The starting design was an 81-residue minibinder that laid its second and third helices against pyridoxamine 5'-phosphate oxidase from Legionellaceae, covering the target's N-terminal helix and nearby strands. All structures and binding outcomes described here were computed, and none was measured.

Target sequence: MVHPIHLLSLWLEEEKVAGANYAQHAVLSTVDISGKPHARVVAIRDIQEDKIIFFTQKRTQKVTEINACSAVALTFWFERFQREVIIEGEAGLLSIEDNKRYWDTYPKWAQLRFCSYAPSSGLAIDNKQILQNIQLQLEQKYSNNPVPFSTDYCGVFVKPRRFVLYAYRLDELSDVWEYELHGCNWLKRRLSP

Starting binder: MSGLSLKERAEKAIKIMEDILKGDFSPKERERRIDKHLKEFIRVWKEVVKSEKEEAPKLKEKMAKVSYLVSRELMKYDYNQ

In silico complex, binder last:
């Protein structure tokens, strides 16, 4: 049986080649301690067989909620092919060593962009010019020097426990499959669309 | 990593999957054969998608067609067929 993470990888690359600029973005759903849900788009950095990784600012609502309740969902919507992947699982934080390793694989422009938003990400600011000024200052400061690792650079892993793959079709009935983790084995079931 | 060019690795991955797709296999056996080669296909596919080499546009087109056929095959069949 093919692992559902590989179907996700095929669909994601197909979506990119069809012209999607944000195919590797997903909606992350988290819950707070009282059970209230929150959601936002995250950029998926790495897809491994046993986990999906994105990076965010350490001091954000999503990180606070994951620390309090690890249950999360990721939703990919592939508009070009009209496909959906829902992933339910448990999130946790990467080690500082892992964060540094991923940071070092960023090009400088990505490191500078991240630093331009930290630690203010998700907080109110007076205007966009504040961010533009910070970005310019950082670009000048590090034009000839490496950008230091940011302690706000926070890796989050999601360990999948359930996948729902939905292939919408116009000319025939859609296919929907659920994969659910039972012990170390994935159980595959067809679902009604 | 193997000493083969991106083009050579892509063409090899394409041929393997094309041979599996057109082979006379049961759906379960075809899925098993796809699974055996799928990680390598995906690795090459991602590299081709990122590539700015002159040959990349044609490789992208051919791998996208094969990827679509592979992913459709994997979605088509019921469990325990």
């Amino acid at each position: 049986m093919v692992h559902p993470i590989h179907l996700l990888s095929l669909w994601l690359e197909e979506e990119k080649v069809a012209g999607a600029n944000y195919a590797q973005h997903a909606v992350l759903s988290t819950v707070d301690i009282s059970g209230k849900p929150h959601a936002r788009v995250v950029a998926i950095r790495d897809i491994q067989e046993d986990k999906i990784i994105f990076f965010t600012q350490k001091r954000t609502q999503k990180v606070t909620e994951i620390n309090a309740c690890s249950a999360v969902a990721l939703t990919f919507w592939f508009e070009r092919f009209q496909r959906e992947v829902i992933i339910e699982g448990e999130a946790g934080l990467l080690s500082i060593e892992d964060n540094k390793r991923y940071w070092d694989t960023y090009p400088k422009w990505a490191q500078l962009r991240f630093c331009s938003y930290a630690p203010s990400s998700g907080l109110a600011i007076d205007n966009k010019q504040i961010l533009q000024n910070i970005q310019l200052q950082l670009e000048q400061k590090y034009s000839n020097n490496p950008v230091p690792f940011s302690t706000d650079y926070c890796g989050v892993f999601v360990k999948p426990r359930r996948f729902v793959l939905y292939a919408y079709r116009l000319d025939e009935l859609s296919d929907v499959w659920e994969y659910e983790l039972h012990g170390c084995n994935w159980l595959k079931r067809r679902l009604s669309p | 990593m193997s000493g083969l060019s991106l083009k050579e690795r892509a063409e090899k991955a394409i041929k393997i999957m094309e041979d599996i797709l057109k082979g006379d296999f049961s759906p379960k056996e075809r899925e098993r054969r796809i699974d055996k080669h799928l990680k390598e296909f995906i690795r090459v596919w991602k590299e081709v998608v990122k590539s700015e080499k002159e040959e990349a546009p044609k490789l992208k087109e051919k791998m996208a067609k094969v990827s679509y056929l592979v992913s459709r095959e994997l979605m088509k069949y019921d469990y325990n067929q």

Along binder helix 2, E31, D35, L38, F41 and I42 covered the target from V2 to L10, K39 formed a salt bridge with target E49, and W45, K46 and V49 met target E13, K16 and V17. On helix 3, S67 and S71 hydrogen-bonded to target E14, while M75 lay among target W11, L165, D175 and W177. The backbone of binder residues 74 to 76 bonded to the target's strands, and binder D78 paired with target R190. Each step mutated the reference, meaning the best design up to that point.

Step 1 combined E31F, F41I, R72K and M75H, and predicted affinity fell sharply. The variant could not be placed reliably, so its contacts were unknown. Three mutations altered residues touching the target, at V2, L10 and the pocket around W177. The more polar histidine may have suited that pocket poorly, but its effect was not isolated.

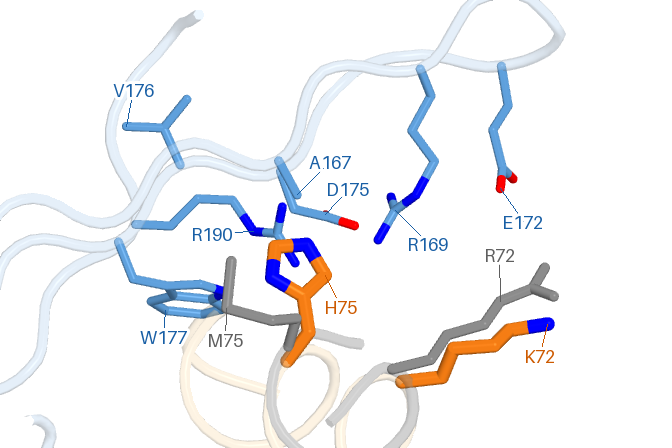
M75H and R72K, overlaid on the earlier pose near target R169, D175 and W177, with old side chains gray, new ones orange and target residues blue. These views use one predicted model apiece and draw its polar contacts as dashes; the discussion ignores those that don't recur across predictions.

With I42S and K46N in step 2, the design ranked far worse, and no dependable binding mode emerged. I42 had rested on target H6, S9 and L10, and K46 on target E13. Both replacements were shorter and polar, and probably left that face of the target helix poorly covered.

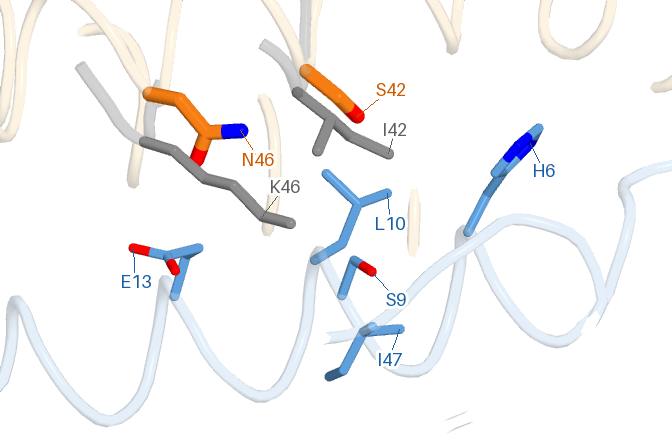
I42S and K46N beside target H6, S9, L10 and E13.

Step 3 introduced S26D, L38I, S51D and S67L, and predicted binding was greatly reduced. Neither loop aspartate made steady contact. I38 kept target H6 and L10 but lost V2, while L67 lay against target L10 and E14 without serine's hydrogen bond. Binder F41 and K46 also lost their contacts, although W45 gained a hydrogen bond to target E13. Replacing a hydroxyl with a hydrocarbon beside a carboxylate was one plausible cost.

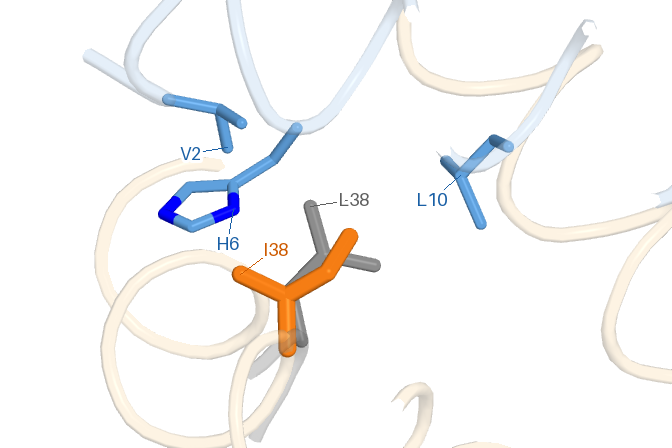
L38I with target V2, H6 and L10.

L38F, K46R, S71Q and R72K followed in step 4, and the modelled interface deteriorated badly, leaving no trustworthy pose. L38 had fitted against target V2, H6 and L10, and S71 against target L10 and E14. Larger side chains at either position may have crowded the target helix.

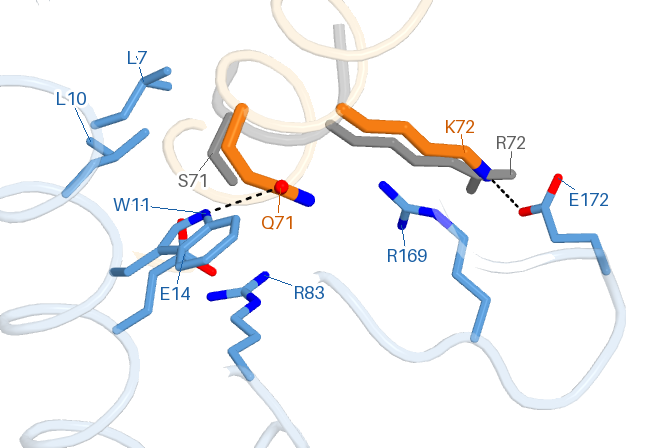
S71Q and R72K near target L10, E14, R169 and E172.

Step 5 paired E31L with M75W, and predicted affinity fell. W75 kept methionine's neighbours, reached target A167 and added hydrogen bonds to target D175 and K188. However, L31 lost glutamate's bond to the backbone of target V2, binder L38 also let go of V2, and binder K76 lost its backbone bond to target R190. The pocket apparently had room for tryptophan, yet filling it did not make the pair favorable.

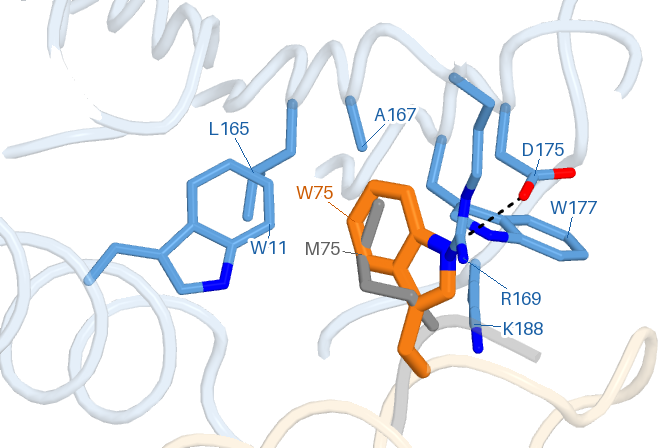
M75W among target W11, L165, A167, D175 and W177.

In step 6, K39H, S67T, S71G and R72L ranked far worse. The binder's position became uncertain. The mutations removed the lysine that had paired with target E49 and changed both serines that had bonded to target E14. Glycine could also have destabilized helix 3.

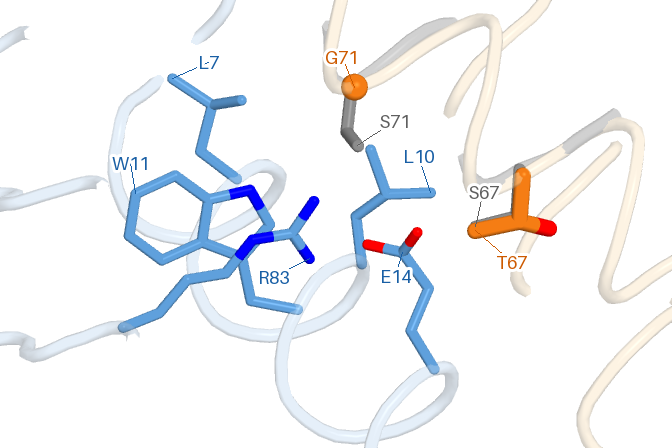
S67T and S71G facing target L10, W11 and E14.

Step 7 tried S71F and K76V, and predicted binding was strongly reduced, with no credible placement. Phenylalanine could not replace S71's hydrogen bond to target E14 and was probably too bulky there. K76 had bonded to target R190 through its backbone, which valine could do in principle, though valine is less comfortable in a helix.

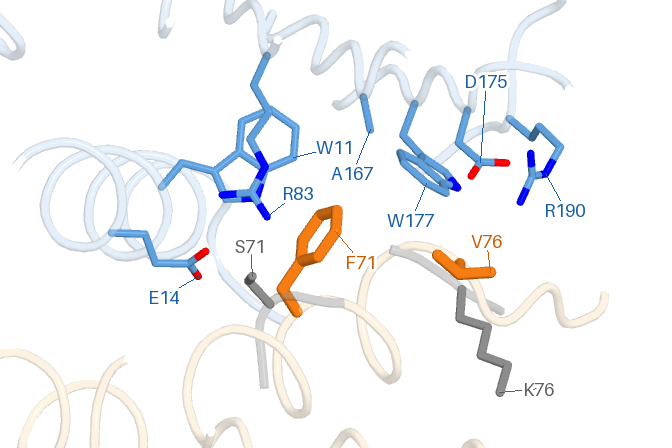
S71F and K76V near target W11, E14, W177 and R190.

After E31F and V49Q in step 8, the modelled interface deteriorated. F31 still touched target V2 but lacked the hydrogen bond. Q49 gained a bond to target E13 while giving up valine's contact with target K16 and V17. As in step 5, binder L38 lost target V2 and binder K76 lost target R190. The new polar bond seemed too little compensation.

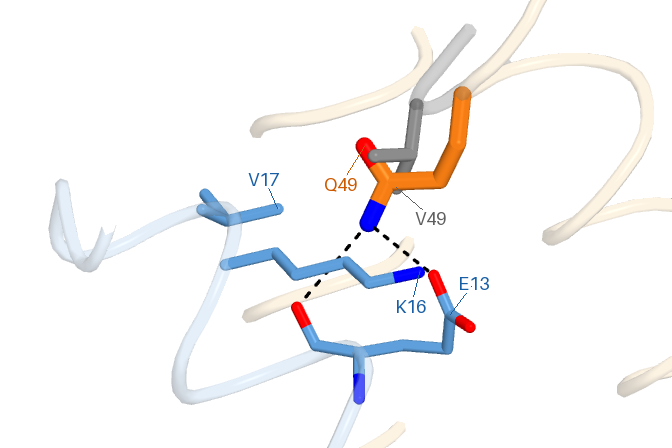
V49Q alongside target E13, K16 and V17.

Step 9 made K12I and Y77N, and predicted affinity rose. Position 12, in helix 1, had no steady target contact before or after. In the loop, Y77 had grazed target W177 and R190, and N77 only brushed W177 and K188. Binder K76 lost its backbone bond to target R190. The contacts did not explain the gain, but both mutations entered the new reference.

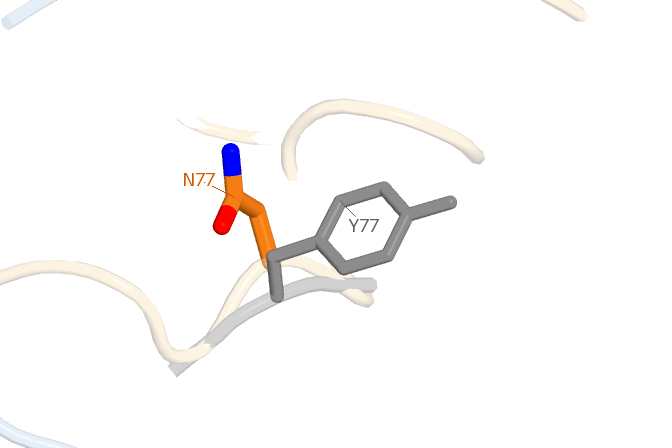
Y77N on the binder, with no target residue near enough to be drawn.

L38I and E61K, in step 10, improved predicted binding, and both were carried forward. I38 touched only target H6, where leucine had also reached V2 and L10. Position 61 stayed off the interface, and binder S71 lost its bond to target E14, so again the contacts offered no explanation. The result did suggest that L38I had not been the main problem in step 3.

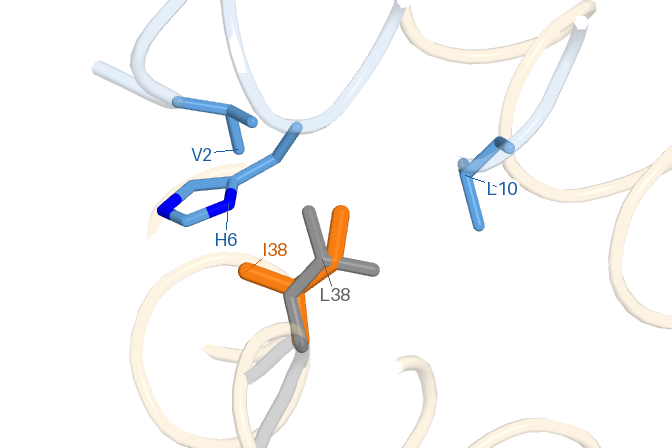
L38I shown against target V2, H6 and L10.

Step 11 brought I42R, V49Y, S67M and M75E, and predicted affinity fell steeply. No reliable complex was obtained. The mutations put charges where I42 had met target L10 and M75 had met the target tryptophans, and E75 might also have been repelled by target D175. They also enlarged the residue facing target V17 and removed a hydroxyl bonded to target E14. Any of these could have contributed.

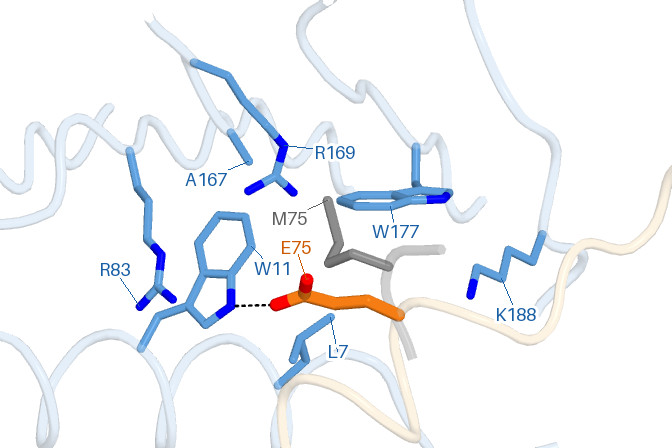
M75E amid target L7, W11, A167 and W177.

The variant in step 12, I34L with S67K, ranked far worse and had no convincing pose. I34 had only skimmed target V2, whereas S67 had hydrogen-bonded to target E14, making S67K the likelier cause. Although lysine complements glutamate in charge, it may have been too long for this close approach.

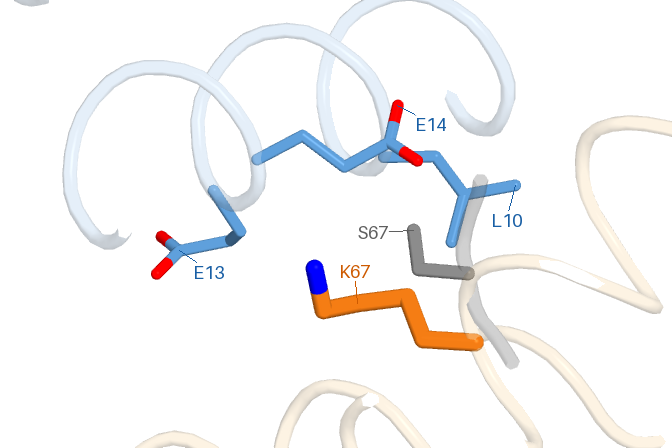
S67K next to target L10, E13 and E14.

Step 13 tested E31I and K60R, leaving predicted binding essentially unchanged. I31 lost the backbone bond to target V2, while R60 settled onto target V17, which lysine had hardly reached. Binder V49 regained target K16, S71 recovered its bond to target E14, and M75 reached target L7. Gains and losses may have cancelled, and the reference stayed as it was.

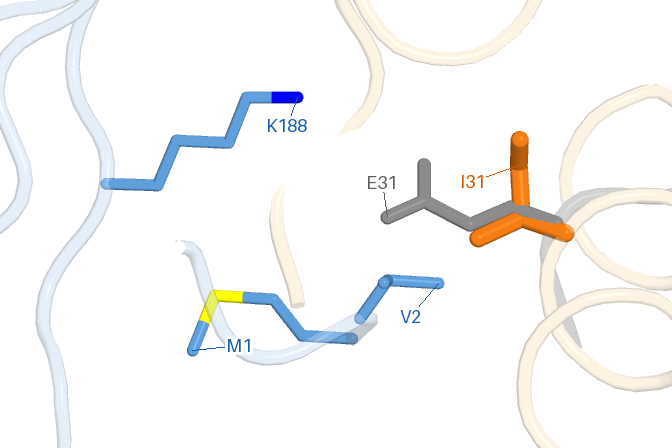
E31I near target M1, V2 and K188.

With K36E, W45F, E52D and R72N in step 14, the modelled interface improved, and all four joined the reference. Positions 36 and 52 made no steady contact. F45 covered target E13, E14 and V17 as tryptophan had, while binder V49 picked up target K16, and binder K60 and A64 met V17. R72 had paired with target E172 but sat close to the positive target R169; N72 hydrogen-bonded to R169 instead. Relief of that repulsion and a closer fit around the smaller ring were both plausible, though neither was tested alone.

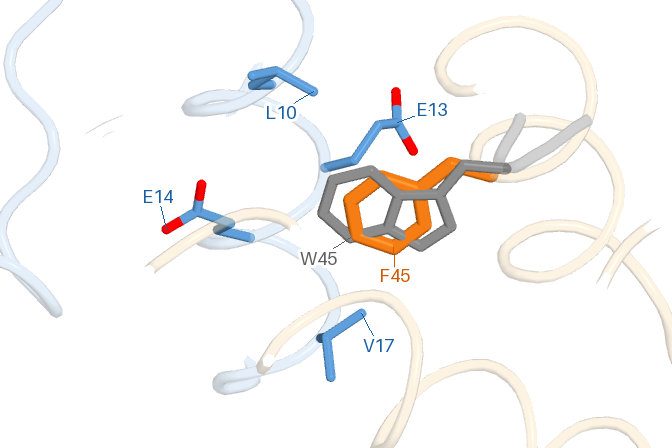
W45F over target L10, E13, E14 and V17.

Step 15 applied E31Q, K39R, F45L and M75L, and the design ranked about the same. Q31 lost the bond to target V2, R39 preserved the salt bridge with target E49, and L45 retained only target E13. L75 stayed against target W11 and W177, exchanging L165 and D175 for L7 and Y179. Nearby backbone bonds shifted from target R190 to K188, and binder N72 and D78 lost their polar contacts. The interface seemed to absorb this rearrangement, but the mutations were not kept.

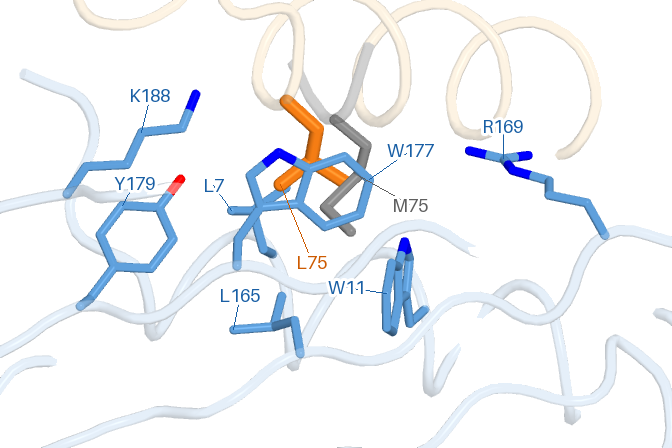
M75L among target L7, W11, W177 and Y179.

Y68R and N80Q made up step 16, and predicted affinity held roughly level. Y68 had leaned on target F81 and R83. R68 kept F81 and engaged target E14, partly through a backbone hydrogen bond, while binder N72 lost its bond to target R169. Position 80 remained peripheral. The exchange appeared even, and neither mutation was adopted.

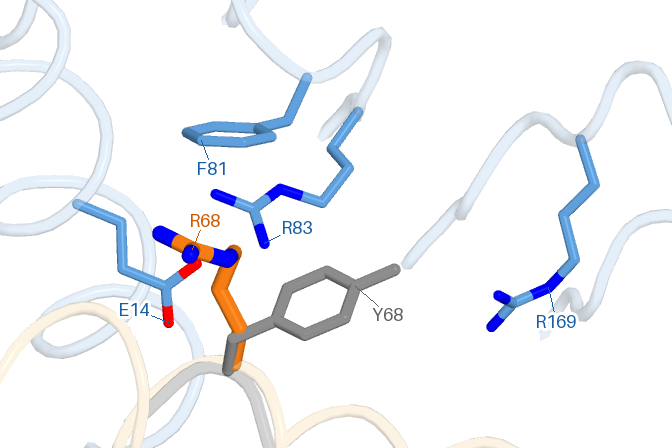
Y68R with target E14, F81, R83 and R169.

The best design overall was the reference from step 14. It carried K12I, K36E, L38I, W45F, E52D, E61K, R72N and Y77N, and ranked far better than the start, with a confidently predicted interface.

Final binder: MSGLSLKERAEIAIKIMEDILKGDFSPKERERRIDEHIKEFIRVFKEVVKSDKEEAPKLKKKMAKVSYLVSNELMKNDYNQ

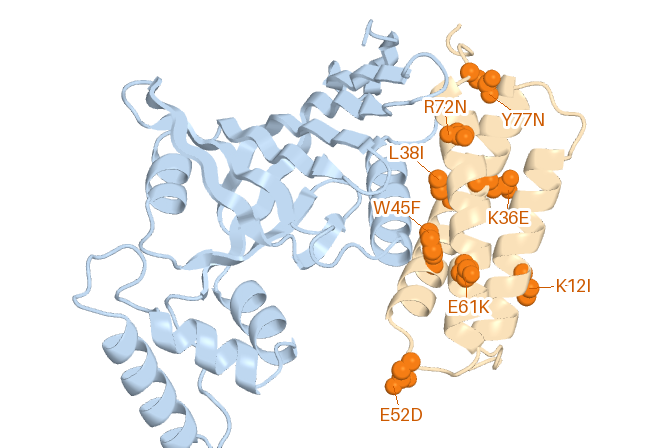
The final complex, with the target pale blue, the binder pale orange and side chains that differ from the start as orange spheres.

Against this target, the predictions favored a hydrophobic stripe along the target's N-terminal helix: binder I38, F41 and I42 around target H6 and L10, followed by F45 and V49 toward target K16 and V17. They favored a nonpolar side chain at binder position 75, against target W11 and W177, with methionine retained and leucine tolerated. Polar contacts framed this core: binder E31 to the backbone of target V2, a positive residue at 39 to target E49, S67 to target E14, and the neutral N72 to target R169. The bonds from positions 31 and 72 could be lost without a clear penalty when other contacts formed.

Serine was the safest choice at binder positions 67 and 71, since every variant replacing either ranked far worse. Variants with polar or charged residues at 42 or 75 fared similarly. Each of those mutations came with others, so individual blame remained an inference, but the predictions favored avoiding bulk beside target E14 and keeping polarity out of the two hydrophobic patches.